# Substitutions in a minibinder against a type-4 uracil-DNA glycosylase

The target was the type-4 uracil-DNA glycosylase from the Patescibacteria group.

Target sequence: MDLSQKDNLLLAIKEEVIACQKCELYKTRILPVVGQGNHDAEIMFIGEAPGASEDKTGVPFCGSAGQVLNQLLASVGIKREEVYIANILKDRPPGNREPAAEDIAACTPYLLRQIAAIEPKIIATLGNYATHFILEKFGVAESSLGISRLRGKKLAARDPLTQKSYIIIPLYHPAVAVYNSQQLDTLKEDFQILALQLKET

Starting binder sequence: EKEFLDPDELYEAFKLYQRNPEKFKKRFEELAKVTKDEEEVRKRYENAKRELAEGDKRNPLKKFNVWYYEEMLKELEERKQ

In silico complex, binder last:
């Protein structure tokens, strides 16, 4: 698929997300957070949901965890504009409620269409929730393991519907280094694995 | 037995605290019952206070980190009585 086709698909997804009222989360959001980056990216980062800073700006990973993500990308020479960054949910869940299964089910098709349009070689999952969601979605057996066992591993996956292959690399959520600065080195080690895999593709 | 959350698990606990306080309280109490290493709890508490003081003092995740280990210390003191 050429870049012009990818741009058209991702623009259509963006317009649908902006107008979406399929779940209750749109009632409390300020701005939807569709995703951002290179439509032809080889690496796609997937987090769980927008936070407060993201809700205000419409930009994924733009708060303190996003600053850590930028620092990690810089540590391995990857420019943020070269990757694609998205969340499973496009709207901020209210701080006092868990997202309902209906909220997740309503947003999931947008994420899967983004993956299919971008055609990344590497899917980097940020945190335990995003990791387990993606591993379960692609039928990867390791989905039952905790993130501390999975971080930095390279897990092969194939979408049975599209026959496309991905390398899934689970990562600690960057927020870990916000509250525990000593964990930045742990995350940097895992980003080295990500950068090496990128060079091999 | 596991006495302490790993870094990503503490972040998940913070999200649970915000989203479902009743469920968080139950899980916190279960872990606190098996946490015996007071020196490590104090070390984590002091580190949490340093992290809060070095950045945005209103950051809710940093505030949660301080509060979490403060509550653990309270649980340890109650067991001495």
């Amino acid at each position: 698929m050429d870049l012009s086709q990818k741009d058209n698909l991702l623009l259509a997804i963006k317009e649908e997300v902006i107008a979406c009222q399929k779940c209750e989360l749109y009632k409390t959001r300020i701005l939807p957070v569709v995703g951002q980056g290179n439509h032809d990216a080889e690496i796609m980062f997937i987090g769980e949901a927008p936070g407060a800073s993201e809700d205000k700006t419409g930009v994924p990973f733009c708060g303190s965890a996003g600053q850590v993500l930028n620092q990690l990308l810089a540590s391995v020479g990857i420019k943020r504009e070269e990757v694609y960054i998205a969340n499973i949910l496009k709207d901020r869940p209210p701080g006092n409620r868990e997202p309902a299964a209906e909220d997740i089910a309503a947003c999931t098709p947008y994420l899967l269409r983004q993956i299919a349009a971008i055609e990344p070689k590497i899917i980097a999952t940020l945190g335990n929730y995003a990791t387990h969601f993606i591993l379960e979605k692609f039928g990867v057996a390791e989905s039952s393991l905790g993130i501390s066992r999975l971080r930095g591993k390279k897990l092969a996956a194939r979408d049975p519907l599209t026959q496309k292959s991905y390398i899934i690399i689970p990562l600690y959520h960057p927020a870990v280094a916000v509250y525990n600065s000593q964990q930045l080195d742990t995350l940097k080690e895992d980003f080295q694995i990500l950068a090496l895999q990128l060079k091999e593709t | 037995e596991k006495e302490f959350l790993d870094p990503d698990e503490l972040y998940e606990a913070f999200k649970l605290y915000q989203r479902n306080p009743e469920k968080f309280k139950k899980r916190f109490e279960e872990l606190a019952k098996v946490t015996k290493d007071e020196e490590e709890v104090r070390k984590r508490y002091e580190n949490a206070k340093r992290e809060l003081a070095e950045g945005d003092k209103r950051n809710p995740l940093k505030k949660f980190n301080v509060w979490y280990y403060e509550e653990m210390l309270k649980e340890l003191e109650e067991r001495k009585q």

All structures and binding outcomes described here were predicted by computation, and none was measured experimentally.

## Trial 1. p.Glu51Trp

Following p.Glu51Trp, the complex was predicted to be far less stable. Glu51, in binder helix 3, had rested against target Tyr179, Asn180 and Ser181, hydrogen bonding to the serine's backbone and side chain. The variant could not be placed reliably, possibly because a bulky indole cannot accept those bonds.

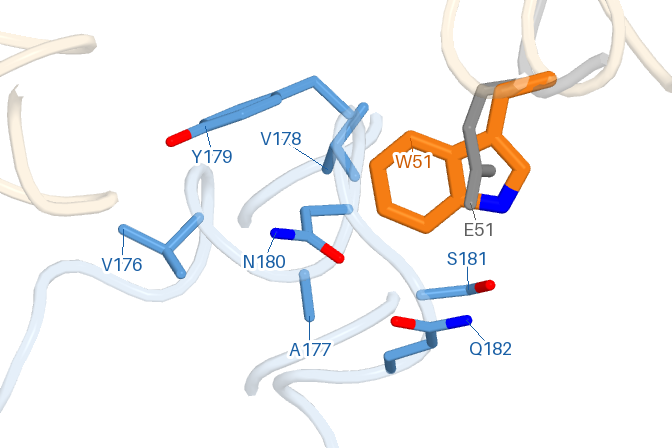
Close-up of p.Glu51Trp laid onto the earlier design's pose, with the old side chain gray, the new one orange and target residues, including Tyr179, Asn180 and Ser181, blue. Dashes in these pictures mark polar contacts in a single prediction; the text counts only contacts that most of the models share.

## Trial 2. p.Arg19Tyr

Against the target, p.Arg19Tyr made for a far worse predicted binder. Arg19, in binder helix 1, had formed a salt bridge with target Glu48 and a backbone hydrogen bond with Gly95, while lying along Arg97, Glu98 and Pro99. No dependable pose emerged with tyrosine, whose neutral ring presumably could not replace the charge pairing.

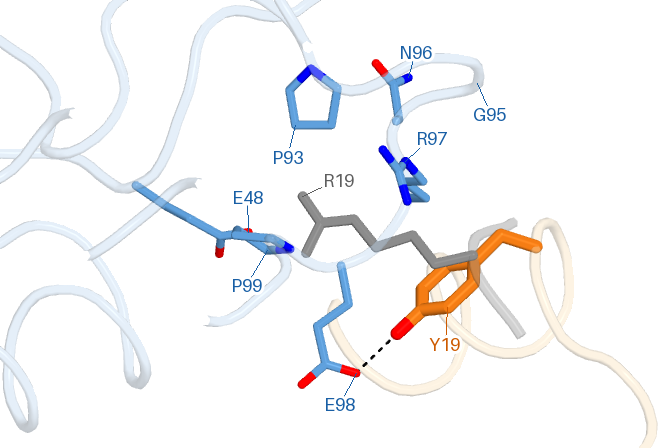
Close-up of p.Arg19Tyr with target Glu48, Gly95, Arg97, Glu98 and Pro99.

## Trial 3. p.Asp8Gln

With p.Asp8Gln, the running best was outperformed in predicted binding, and the substitution was carried forward. In binder helix 1, glutamine kept aspartate's packing against target Ile147, Tyr172 and Val176 and its hydrogen bond to the His173 backbone, but gave up the Gly127 contact and the Asn128 backbone bond. Binder Pro7 and Arg19 also lost contact with target Val176 and Pro99, respectively. These losses did not explain the gain, although a neutral amide may be easier to bury than a carboxylate.

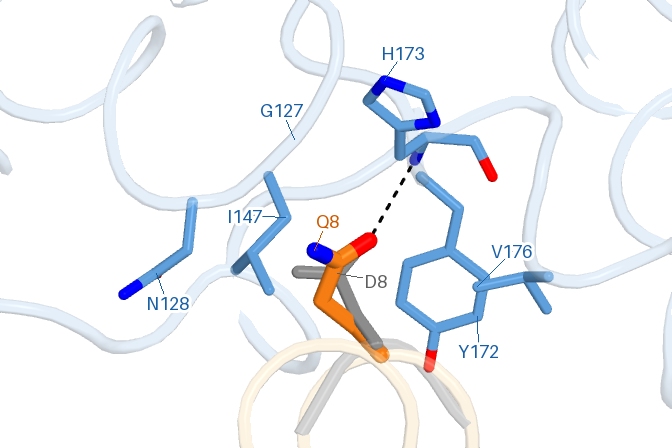
Close-up of p.Asp8Gln with target Asn128, Ile147, Tyr172 and His173.

## Trial 4. p.Gln18Thr

The outcome of p.Gln18Thr was a large loss of predicted binding. Gln18, in binder helix 1, had only grazed target Asn96, and the variant's placement was uncertain. So slight a contact explained little, though β-branched threonine may have suited the helix poorly.

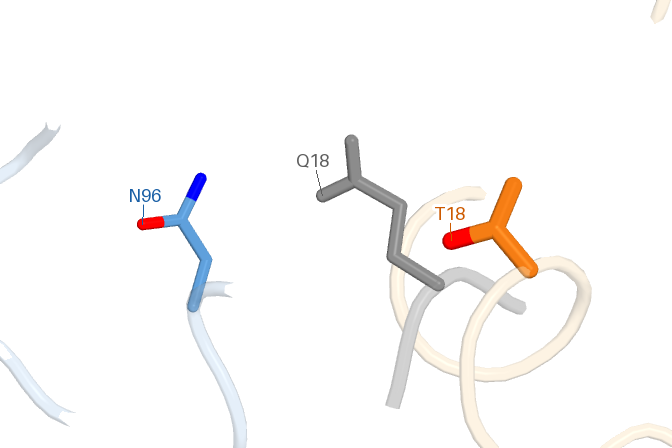
Close-up of p.Gln18Thr with target Asn96.

## Trial 5. p.Arg19Lys

Following p.Arg19Lys, the modelled complex was much less stable. In the running best, binder Arg19 lay against target Arg97 and Glu98, whereas lysine yielded no trustworthy pose. Positive charge alone seemed insufficient, suggesting that this target loop favored arginine's reach and flat guanidinium group.

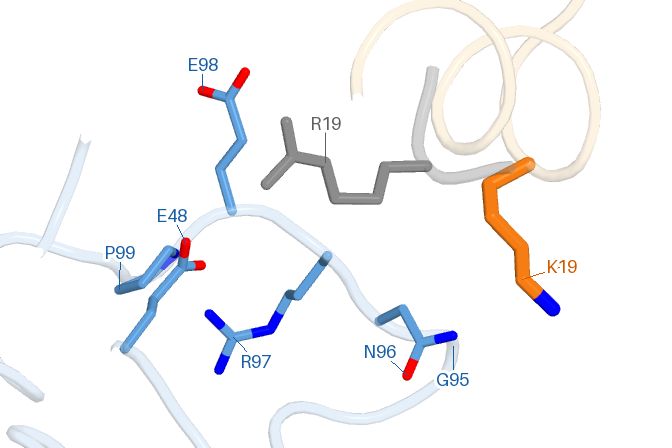
Close-up of p.Arg19Lys with target Glu48, Arg97 and Glu98.

## Trial 6. p.Leu10Phe

Against the target, p.Leu10Phe made for a better predicted binder and was retained. Both side chains packed from binder helix 1 against target Tyr179, but an aromatic ring probably matched the tyrosine better. Binder Pro7 regained target Val176, and binder Gln18 gained a backbone hydrogen bond to target Asn96. Binder Lys62 and Asn65 stopped packing against Tyr179, the lysine shifting to target Val178.

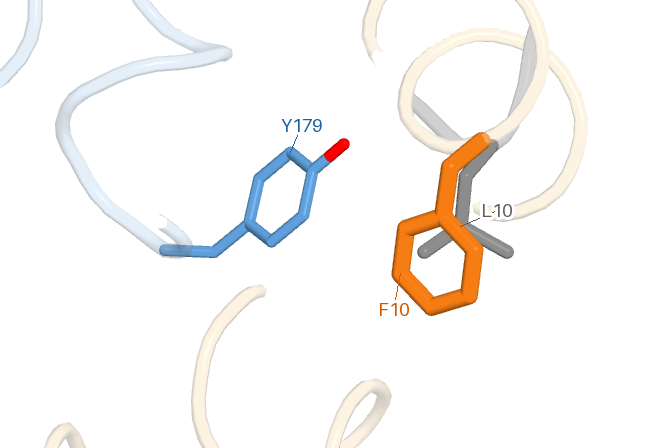
Close-up of p.Leu10Phe with target Tyr179.

## Trial 7. p.Asn65Trp

When p.Asn65Trp was introduced, the running best remained the better predicted binder. Asn65, in binder helix 4, had hydrogen bonded to the backbone of target Tyr179; tryptophan instead leaned on Tyr179 and Asn180. Binder Lys62 regained Tyr179, but binder Gln18 and Arg19 lost their contacts with target Asn96. The added packing apparently did not repay these losses.

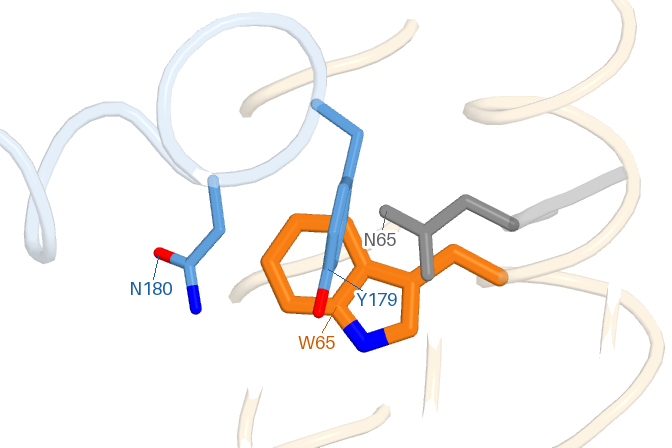
Close-up of p.Asn65Trp with target Tyr179 and Asn180.

## Trial 8. p.Glu12Asp

The outcome of p.Glu12Asp was a gain in predicted binding, and the variant became the running best. Glu12, in binder helix 1, had merely brushed target Asn128, whereas aspartate hydrogen bonded to it. The shorter side chain probably held the same charge in a better position to meet the amide.

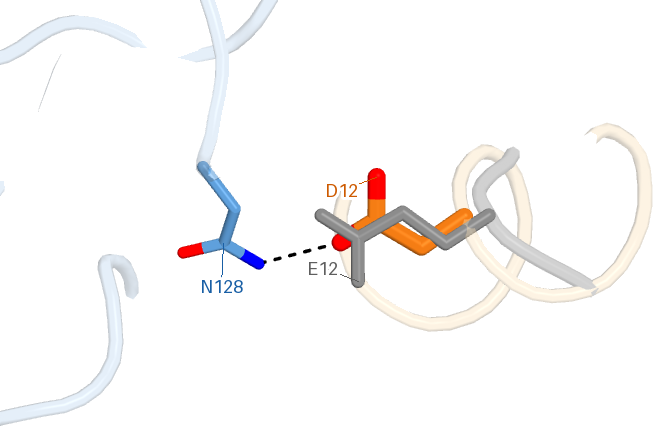
Close-up of p.Glu12Asp with target Asn128.

## Trial 9. p.Glu51Lys

Following p.Glu51Lys, the computed stability of the complex fell sharply. Lysine still touched target Tyr179 and hydrogen bonded to Ser181, but lost the packing against Asn180 and Ser181 and the bond to the serine's backbone. Together with the tryptophan result, this suggested a need for an acceptor facing that backbone.

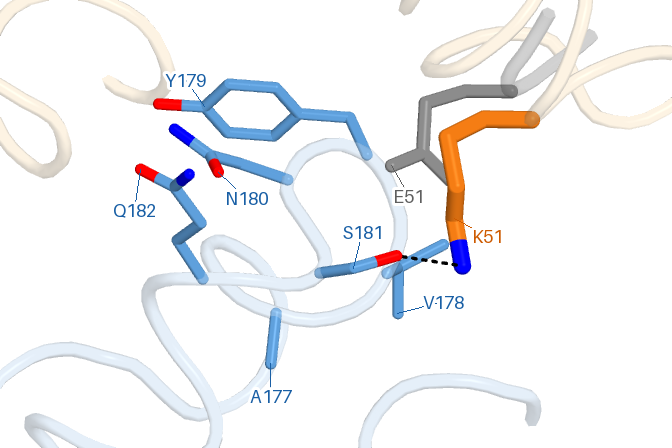
Close-up of p.Glu51Lys with target Tyr179, Asn180 and Ser181.

## Trial 10. p.Asp12Asn

Against the target, p.Asp12Asn made for a much poorer predicted binder. The hydrogen bond to target Asn128 dwindled to a marginal contact. Because asparagine is nearly the size of aspartate, the carboxylate itself appeared to matter as well as the length.

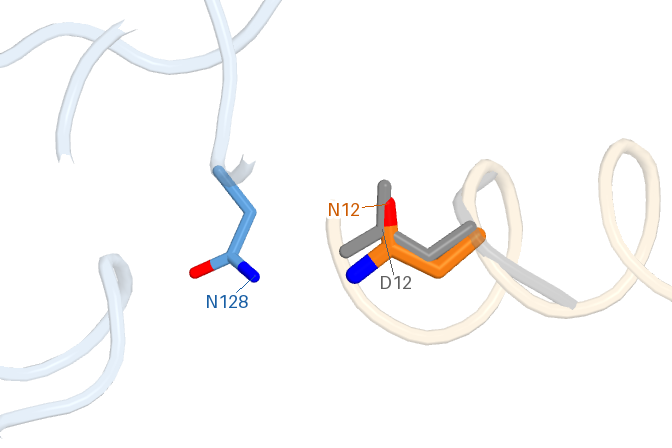
Close-up of p.Asp12Asn with target Asn128.

## Trial 11. p.Leu61Arg

When p.Leu61Arg was introduced, the running best stayed far ahead in predicted binding. Leu61, in binder helix 4, had nestled against target Ala175 and Tyr179; arginine replaced this with a hydrogen bond to the Ala175 backbone. Binder Asp6 and Gln8 gained packing against target Ser148 and Val176, respectively. However, binder Pro7 lost its Val176 contact and its bond to Tyr179, and binder Tyr11 left target His173. A long, charged residue on this nonpolar patch may have unsettled the neighboring contacts.

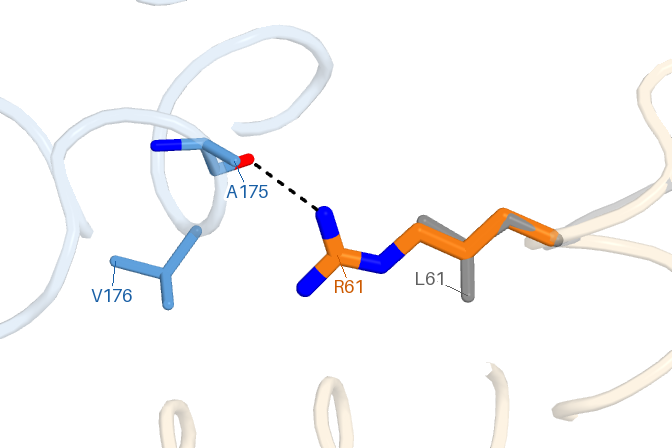
Close-up of p.Leu61Arg with target Ala175 and Val176, the old binder laid onto the new pose.

## Trial 12. p.Asn20Asp

The outcome of p.Asn20Asp was no real change in predicted binding, and the substitution was not kept. Neither residue at this binder loop position contacted the target consistently, which probably explained the tolerance for a new charge.

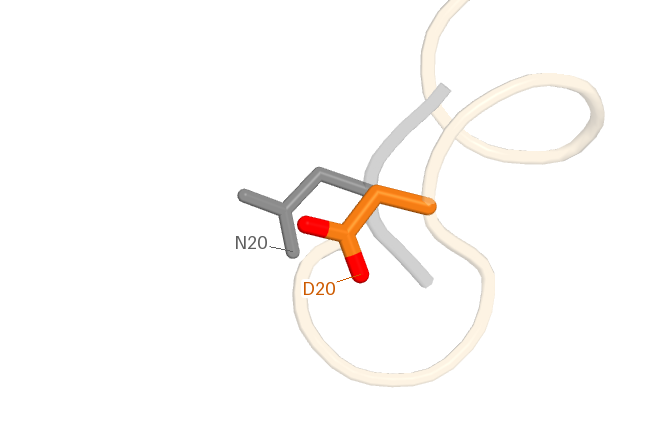
Close-up of p.Asn20Asp, with no target residue near enough to be drawn.

## Trial 13. p.Asp12His

Following p.Asp12His, the complex was expected to be far less stable. Histidine lost the hydrogen bond to target Asn128 and found no lasting contact in its place. This again pointed to a preference for a short carboxylate.

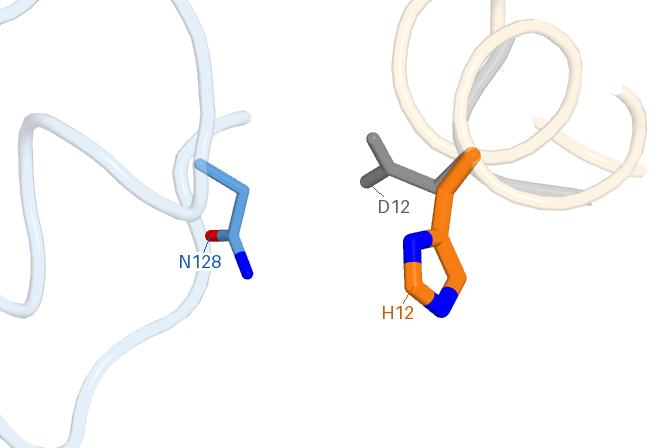
Close-up of p.Asp12His with target Asn128.

## Trial 14. p.Gln8Val

Against the target, p.Gln8Val made for a far weaker predicted binder. Valine kept the packing against target Ile147 and Tyr172 but lost the Gly127 contact and the His173 backbone bond, and binder Pro7 lost touch with Tyr172. Neutrality alone seemed inadequate here without a polar tip that could reach the target's backbone.

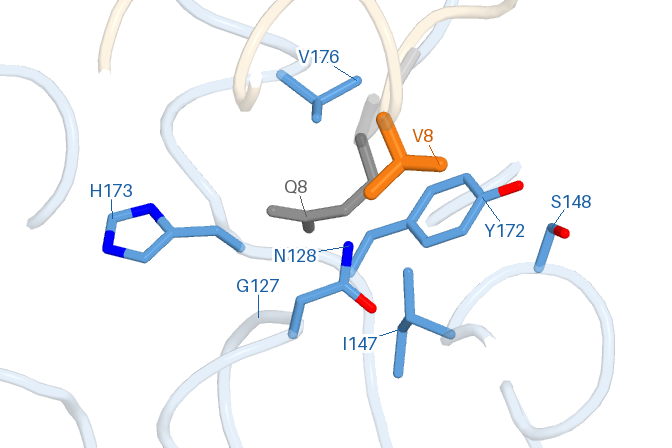
Close-up of p.Gln8Val with target Gly127, Ile147, Tyr172 and His173.

## Trial 15. p.Pro7Trp

After p.Pro7Trp, the running best remained much the better predicted binder. In binder helix 1, tryptophan preserved proline's packing against target Tyr172, Val176 and Gln183 and its backbone hydrogen bond to Tyr179, and also reached Thr186. Binder Asp6, however, lost its hydrogen bond to target Ser148. The contacts only partly explained so large a drop; compact, rigid proline may have helped seat the start of the helix.

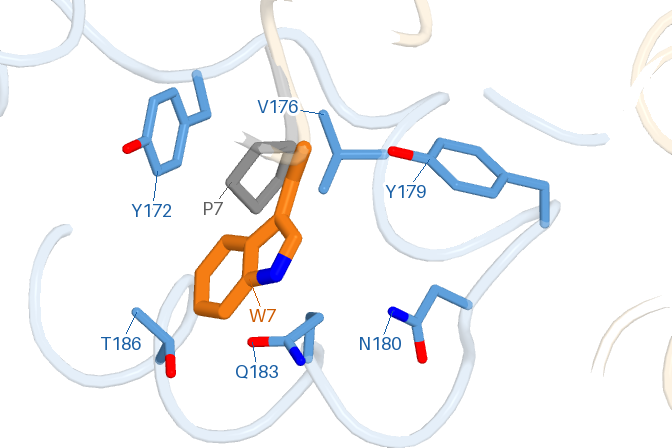
Close-up of p.Pro7Trp with target Tyr172, Val176, Gln183 and Thr186.

## Final design and the target's preferences

The overall best design carried p.Asp8Gln/p.Leu10Phe/p.Glu12Asp. It was predicted to bind far better than the starting design, and its interface was modelled with confidence.

Final binder sequence: EKEFLDPQEFYDAFKLYQRNPEKFKKRFEELAKVTKDEEEVRKRYENAKRELAEGDKRNPLKKFNVWYYEEMLKELEERKQ

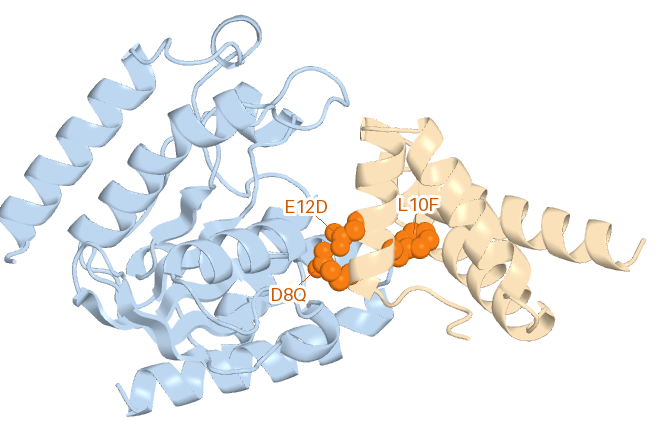
The whole final complex, with the target pale blue, the binder pale orange and the side chains of p.Asp8Gln/p.Leu10Phe/p.Glu12Asp as orange spheres.

Along binder helix 1, the predictions favored compact Pro7 against target Tyr172 and Val176, neutral but polar Gln8 reaching the target's His173 backbone, aromatic Phe10 against target Tyr179, and short, acidic Asp12 bonding to target Asn128. They also favored keeping binder Gln18 beside target Asn96, and binder Arg19 paired with target Glu48 and lying along the Asn96–Glu98 loop.

In binder helices 3 and 4, they favored the Glu51 carboxylate at target Ser181, nonpolar Leu61 on target Ala175 and Tyr179, and the small Asn65 amide at the Tyr179 backbone. Binder Asp6, Tyr11 and Lys62 also contacted the target but were not varied.

The predictions disfavored tryptophan at binder positions 7, 51 and 65, β-branched residues at 8 and 18, positive charge at 51 and 61, and rings at 12 and 19. Even conservative replacements, lysine for Arg19 and asparagine for Asp12, carried large predicted costs, suggesting that this target rewarded precisely placed polar groups more than added bulk.